Side-chain swaps in a minibinder against GlpE

The target is the thiosulfate sulfurtransferase GlpE from Gammaproteobacteria.

Target sequence: METFTEITPEQAFELVENEGGTLCDIRDARRYAYSHAQEAFHLTNESYGHLLDEVDYDEPLIIMCYHGVSSRNTAQFLVEQGFEQVYSVKGGFDGWVHAGLPIETAY

Starting binder, the first template: MEKKKRVEDVSDEEILEAAKNVKGWSEIFEKGGYKEEEYGIYVFQLQDYADAKGLELIEEGLDEEEIKEKLIKIMKEKIEEVLEKLRKR

This is the structural model for those sequences.
């Protein structure tokens, strides 16, 4: 795939549950730790190497930020690194929560 | 000045412009002598952080000038955190 696809939070959830997709959260560590989408991998500069080790280039990779803006740029970056199925979540984590999808919290 | 430039020399105007556009963050790091391979994911995290903080300040009911002043301060602190991590690599 030469570019990413934008999807809804519900579609992202389906990819994770049914297609072996890896959900990545790029938000800062404090916001991620406080609350994040169920099973979301915290993607940082420090964890990026681990992502490369664990996710094959042909597996779905779903990128989430807070409001769905920055994740588009991140998704395009990952396409350029060779990932074949890259998605960006419309509305980000805010949209995920609004949709009533599962979250993990520190509280 | 032959040494690698530091990001903390960034103007208030550059911070405000970068908060609008991820390319602004990339340009800030590149002026500091960093390459894309080095700053990688950090620019996307900075963009998201700035967006989230800007909205929080708007929701607090602060006027435009108060938002600008606080956002600049917040983002300068955040950039210093990123610089520290880059120096450890």

Every structure and outcome here is a computed prediction, not a laboratory measurement.

1. Q: Binder Ile41 rests against target Thr44, Asn45 and Tyr48, and binder Phe44 against target Asn73, Thr74 and Phe77. Does I41F+F44Y bind more tightly or more loosely than the template? A: Far more loosely, by prediction, with no reliable placement on the target. Both swaps add bulk and may crowd a close fit, though neither can be blamed alone.

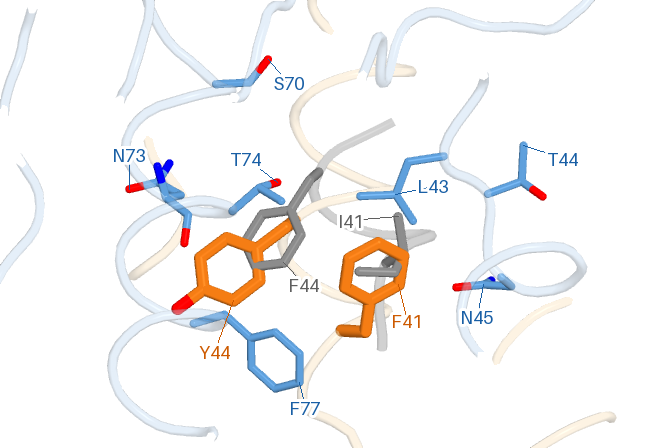
I41F+F44Y, with old side chains in gray, new ones in orange and target residues, including Asn45, Asn73 and Phe77, in blue. Throughout, dashed lines are the polar contacts of just the one model drawn; only those that persist from model to model count as bonds in the text.

2. Q: Binder Asp51 only grazes target Val69. Would skipping D51E mean missing a better binder? A: Yes, it is predicted to bind better, and it becomes the template. Glu51 now packs against target Val69. Its extra methylene probably supplies the reach to meet this hydrophobic side chain while keeping the same charge.

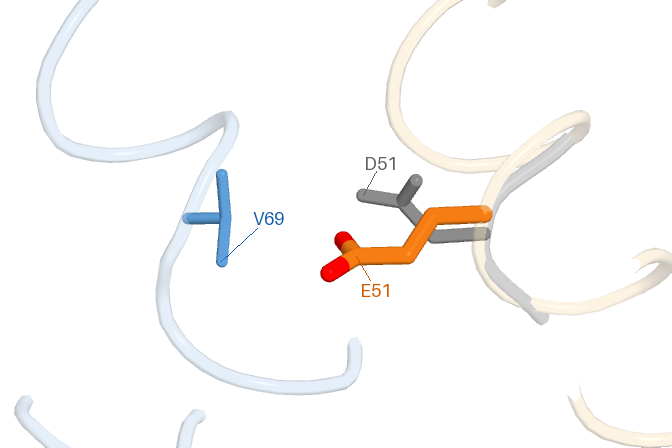
D51E beside target Val69.

3. Q: Binder Phe44 lies against target Asn73, Thr74 and Phe77, while binder Asp48 touches target Cys65 and Tyr66, hydrogen-bonding to the latter's backbone. How does F44N+D48S alter recognition? A: Predicted recognition worsens sharply, and no dependable complex emerges. Asparagine gives up the broad aromatic surface, and serine may be too short for the hydrogen bond; either could be responsible.

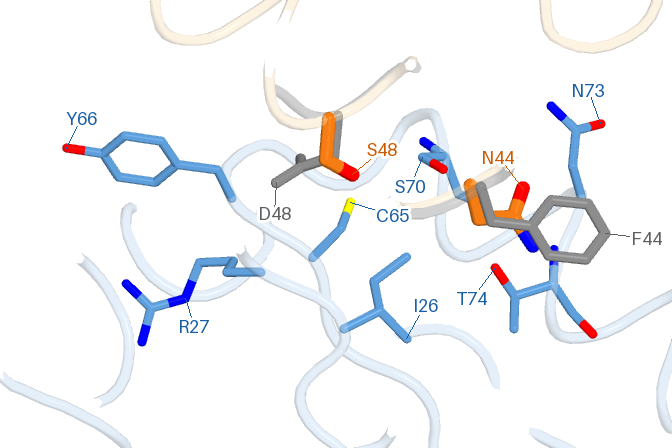
F44N+D48S laid onto the template's pose, near target Cys65, Tyr66, Asn73 and Thr74.

4. Q: Binder Leu71 and Lys76, in helix 4, make no lasting contact with the target. Does L71V+K76E leave binding intact? A: No, modelled binding is severely impaired, and the binder's position becomes uncertain. Contacts do not explain this. Valine's poorer fit to helices, or the charge reversal, might disturb the binder's own fold.

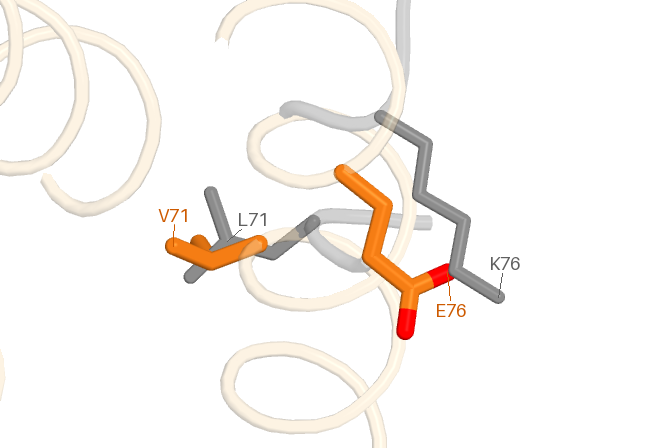
L71V+K76E, with no target residue near enough to draw.

5. Q: Binder Ala52 touches target Tyr66, and binder Lys53 sits near the likewise positive target Arg31. What should A52H+K53E do to binding strength, if anything? A: It is expected to strengthen it, and both swaps join the template. His52 packs against target Tyr66 and His67 and hydrogen-bonds to the latter, while Glu53 forms a salt bridge with target Arg31. Elsewhere, binder Lys78 gains a salt bridge to target Asp28, and binder Gln45 loses contact with target Thr44. Broader packing and the change from repulsion to attraction may both help.

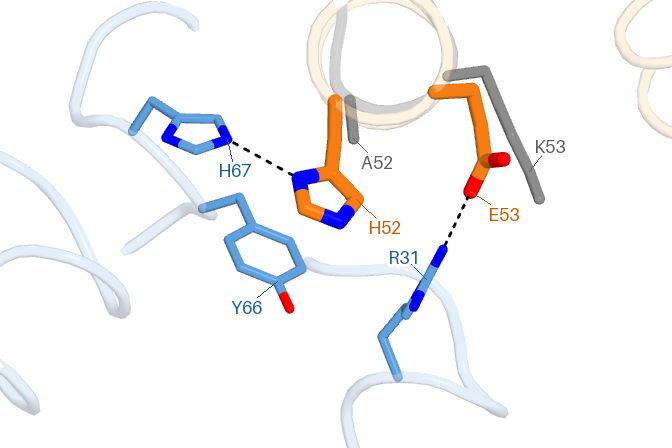
A52H+K53E with target Arg31, Tyr66 and His67.

6. Q: Binder Ile41 contacts target Thr44 and Asn45, and binder Asp48 contacts target Cys65 and Tyr66. Is I41Y+D48P a stronger binder? A: No, it is predicted to be much weaker, with no trustworthy bound arrangement. Proline lacks the amide hydrogen a helix needs and may kink helix 3, the binder's main contact helix. Tyrosine may also be too large at position 41.

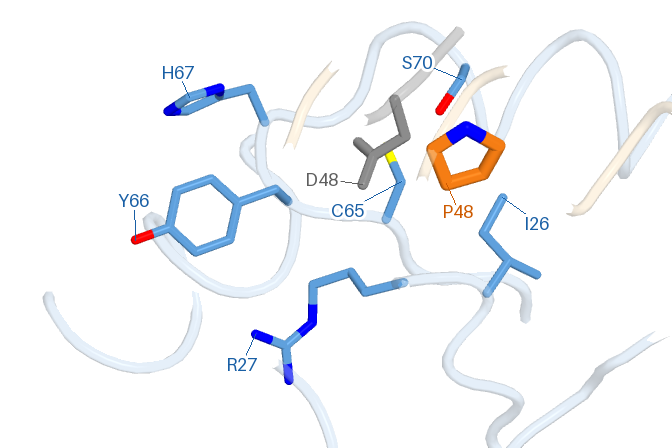
D48P near target Cys65, Tyr66 and His67.

7. Q: Binder Val22, in helix 2, leans on target Asn73, while binder Glu60 has no regular target partner. Does V22P+E60D bind more tightly or more loosely? A: Neither; predicted binding is about the same, and the template stays. Pro22 only brushes target Asn73 and Asp60 remains unengaged, suggesting that the contact from helix 2 matters little.

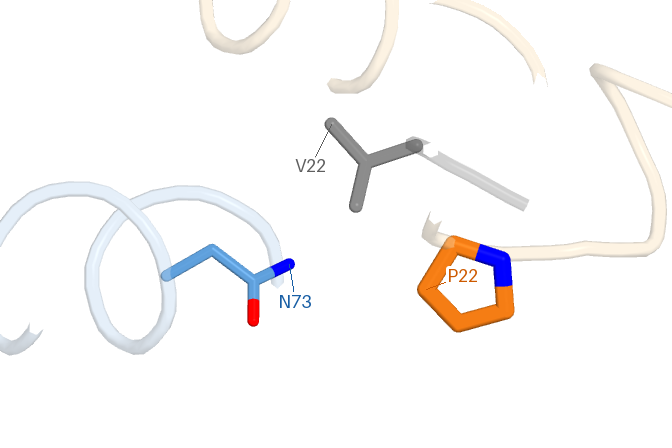
V22P beside target Asn73.

8. Q: Binder Phe44 covers target Asn73, Thr74 and Phe77, and binder Tyr49, Glu51 and Glu53 meet target Asp28, Val69 and Arg31, respectively. Would skipping F44W+Y49F+E51K+E53K mean missing a better binder? A: No, computed binding declines steeply, leaving no convincing placement. Lys53 would restore a positive charge beside target Arg31, and tryptophan may overfill its site, but the four effects cannot be separated.

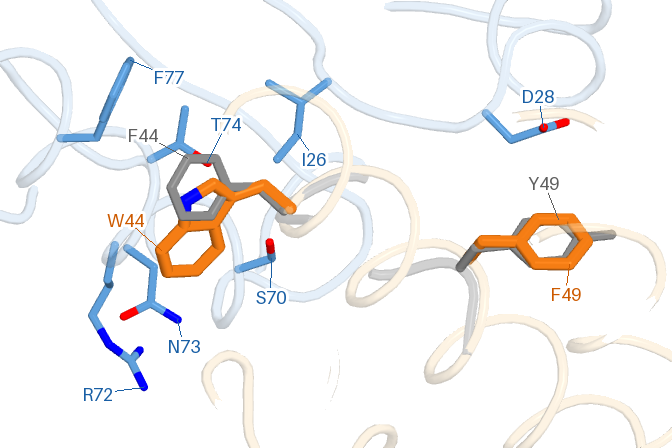
F44W+Y49F laid onto the template's pose, near target Asp28, Asn73, Thr74 and Phe77.

9. Q: Binder Ile41 sits against target Thr44 and Asn45, with a backbone hydrogen bond to the latter. How does I41T alter recognition? A: Modelled recognition becomes far worse, and the binder cannot be placed with confidence. Threonine keeps isoleucine's branching but is smaller and polar, so this single swap suggests that the site needs a well-fitted hydrophobic side chain.

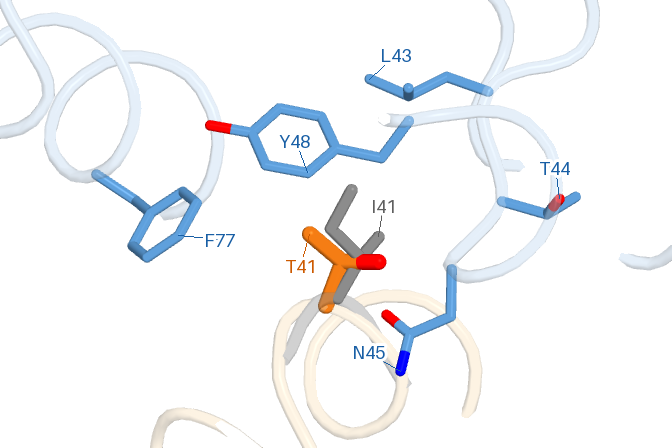
I41T laid onto the template's pose, among target Leu43, Thr44, Asn45 and Tyr48.

10. Q: Binder Glu38 makes a backbone hydrogen bond to target Asn45, which binder Gly40 just skims; binder Lys5 and Val82 have no consistent target contact. Does K5L+E38R+G40D+V82I leave binding intact? A: Yes, and predicted binding improves, so all four enter the template. Asp40 hydrogen-bonds to target Asn45 and packs against target Phe77, while Arg38 scarcely reaches target Asn45 and Leu5 and Ile82 stay unengaged. Binder Glu37 gains a backbone hydrogen bond to target Asn45, binder Tyr42 meets target Thr44, and binder Gln45 bonds to the backbone of target Arg27. Binder Glu56 loses its salt bridge to target Arg31. A richer network around target Asn45 plausibly explains the gain, though no swap is isolated.

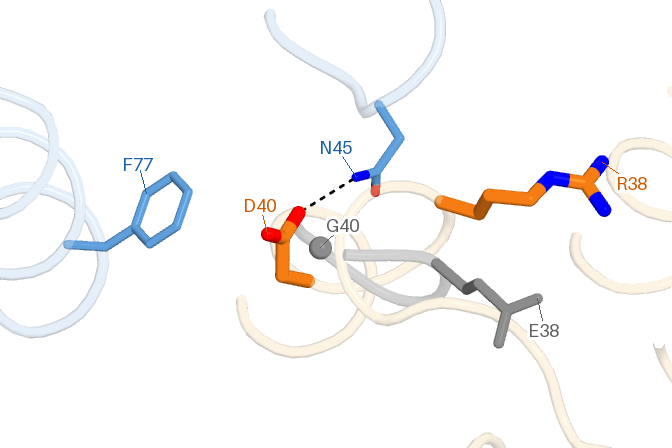
E38R+G40D with target Asn45 and Phe77.

11. Q: Binder Gln47 hydrogen-bonds to target Ser70 and Asn73, and binder Asp48 to the backbone of target Tyr66. What should Q47Y+D48M do to binding strength? A: It is expected to weaken it greatly, and no reliable complex forms. Two polar side chains give way to larger, greasier ones, which probably cannot reproduce those bonds.

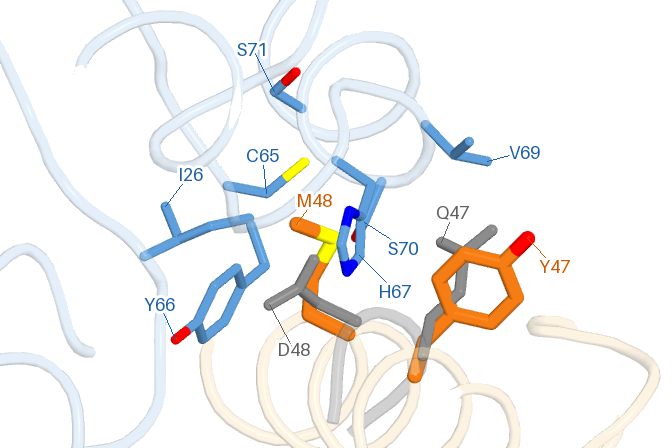
Q47Y+D48M laid onto the template's pose, near target Cys65, Tyr66 and Ser70.

12. Q: Binder Tyr42 rests on target Thr44 and Asn45 and hydrogen-bonds to target Glu46. Is Y42F a stronger binder? A: No, it is predicted to be weaker. Phe42 keeps only its packing against target Asn45. Binder Glu37 and Asp40 also lose their hydrogen bonds to that residue, and binder Ile41 leaves target Leu43. Since only a hydroxyl is removed, its bond to target Glu46 probably helps seat this whole stretch.

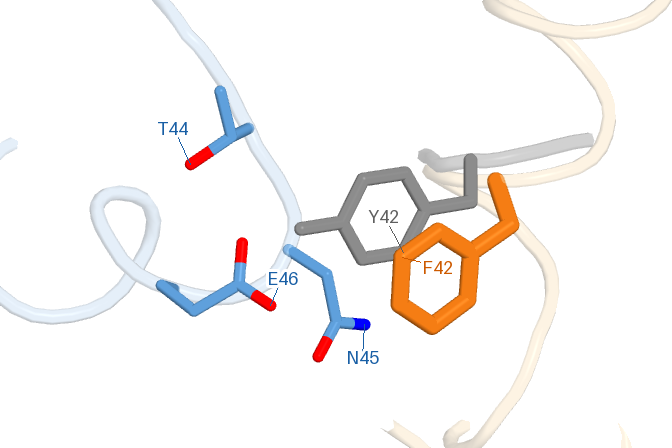
Y42F with target Thr44, Asn45 and Glu46.

13. Q: Binder Phe44 spans target Asn73, Thr74 and Phe77 and makes a backbone hydrogen bond to target Ser70. Does F44L bind more tightly or more loosely? A: Much more loosely in the prediction, with no dependable placement. Leucine is also hydrophobic, so the site appears to need the size and flat shape of the phenyl ring.

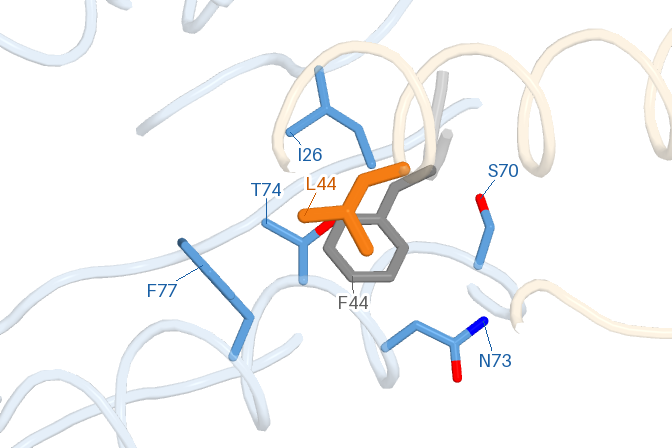
F44L near target Ser70, Asn73, Thr74 and Phe77.

14. Q: Binder Asp40 and Ile41 engage the target's Asn45 loop, binder Phe44 its Phe77 helix, and binder His52 its Tyr66 and His67. Would skipping D40G+I41F+F44L+H52E mean missing a better binder? A: No, predicted binding falls a long way, although a bound arrangement is still modelled. Gly40 loses the hydrogen bond to target Asn45, Leu44 loses the backbone bond to target Ser70, and Phe41 adds contact with target Phe77. Glu52 trades target His67 for a salt bridge with target Arg31 but approaches the negative target Asp28. Lost hydrogen bonds and repulsion may outweigh the new contacts, and F44L is already damaging alone.

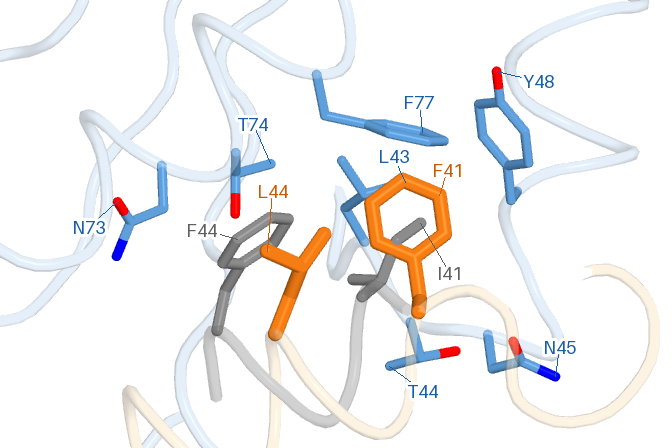
I41F+F44L with target Asn45, Tyr48, Asn73 and Phe77.

15. Q: Binder Asp40 hydrogen-bonds to target Asn45 and touches target Phe77, while binder Gln47 bonds to target Ser70 and Asn73. How does D40G+Q47M alter recognition? A: Computed recognition worsens. Gly40 hardly reaches target Asn45, and Met47 lies against target Ser70 without hydrogen bonds. Binder Ile41 and Tyr42 also lose some packing, though binder Val22 regains target Asn73. The missing polar bonds are a likely cause, with each swap's share unknown.

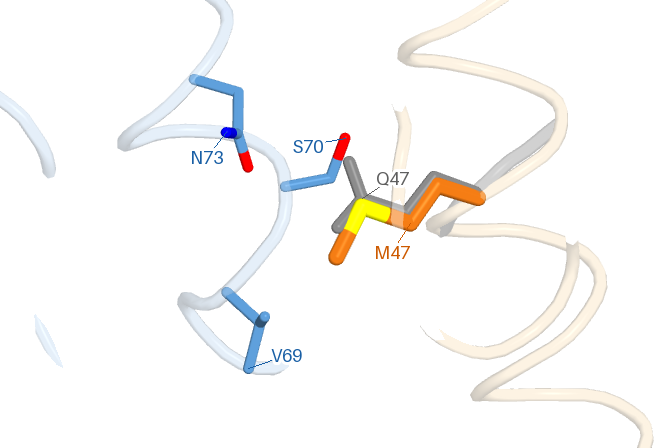
Q47M with target Val69, Ser70 and Asn73.

16. Q: Binder Ile41 nestles among target Leu43, Thr44, Asn45 and Tyr48, and binder Asp48 meets target Cys65 and Tyr66. Does I41S+D48I leave binding intact? A: No, predicted binding is badly impaired, and the complex becomes uncertain. Serine is small and polar, echoing I41T, while isoleucine's side chain cannot hydrogen-bond to the target backbone. Either loss might suffice.

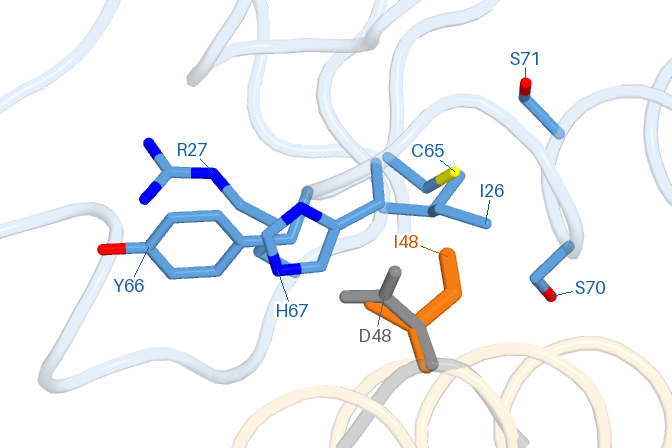
D48I laid onto the template's pose, near target Cys65, Tyr66 and His67.

17. Q: Binder Glu37 bonds through its backbone to target Asn45, and binder Gln45 to the backbone of target Ile26 and Arg27. Binder Gln47 bonds to target Ser70 and Asn73, and binder His52 to target His67. What should E37G+Q45D+Q47L+H52E do to binding strength? A: It is expected to weaken it drastically, with no credible placement. Several hydrogen bonds are probably lost together, and Asp45 and Glu52 could both repel target Asp28.

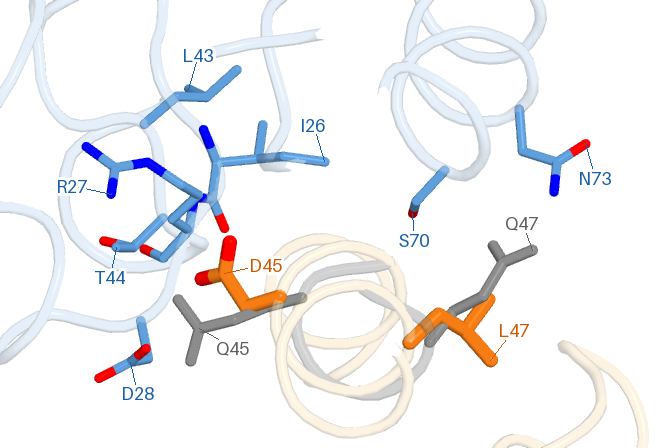
Q45D+Q47L laid onto the template's pose, near target Ile26, Arg27, Asp28, Ser70 and Asn73.

The best design is the template from trial 10, carrying K5L+E38R+G40D+D51E+A52H+K53E+V82I, and it is predicted to bind far better than the start.

Final sequence: MEKKLRVEDVSDEEILEAAKNVKGWSEIFEKGGYKEERYDIYVFQLQDYAEHEGLELIEEGLDEEEIKEKLIKIMKEKIEEILEKLRKR

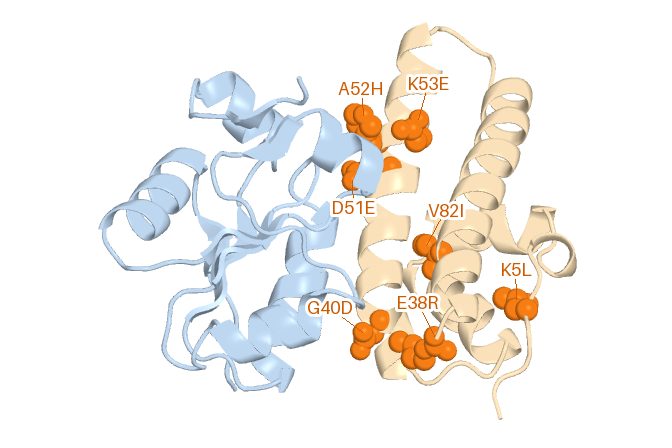
The whole final complex, with the target pale blue, the binder pale orange and side chains that differ from the start as orange spheres.

The predictions favor an interface carried by the binder's helix 3, centered on isoleucine at 41 and phenylalanine at 44. Threonine at 41 or leucine at 44 is very costly alone, and every combination changing either position also fares far worse. Position 42 favors tyrosine, whose hydroxyl can reach target Glu46.

Around this center, the favored designs offer hydrogen bonds: binder Asp40 to target Asn45, binder Gln45 to the backbone of target Ile26 and Arg27, binder Gln47 to target Ser70 and Asn73, and binder Asp48 to the backbone of target Tyr66. The evidence for these comes only from combined swaps. Farther along, the predictions favor glutamate at 51 to reach target Val69 and, as a pair, histidine at 52 against target Tyr66 and His67 with glutamate at 53 facing target Arg31.

They argue against resizing the hydrophobic center, trading hydrogen-bonding groups for nonpolar ones, putting proline mid-helix, or placing like charges near target Arg31 or Asp28. Even positions without target contacts, such as binder 71 and 76, call for care.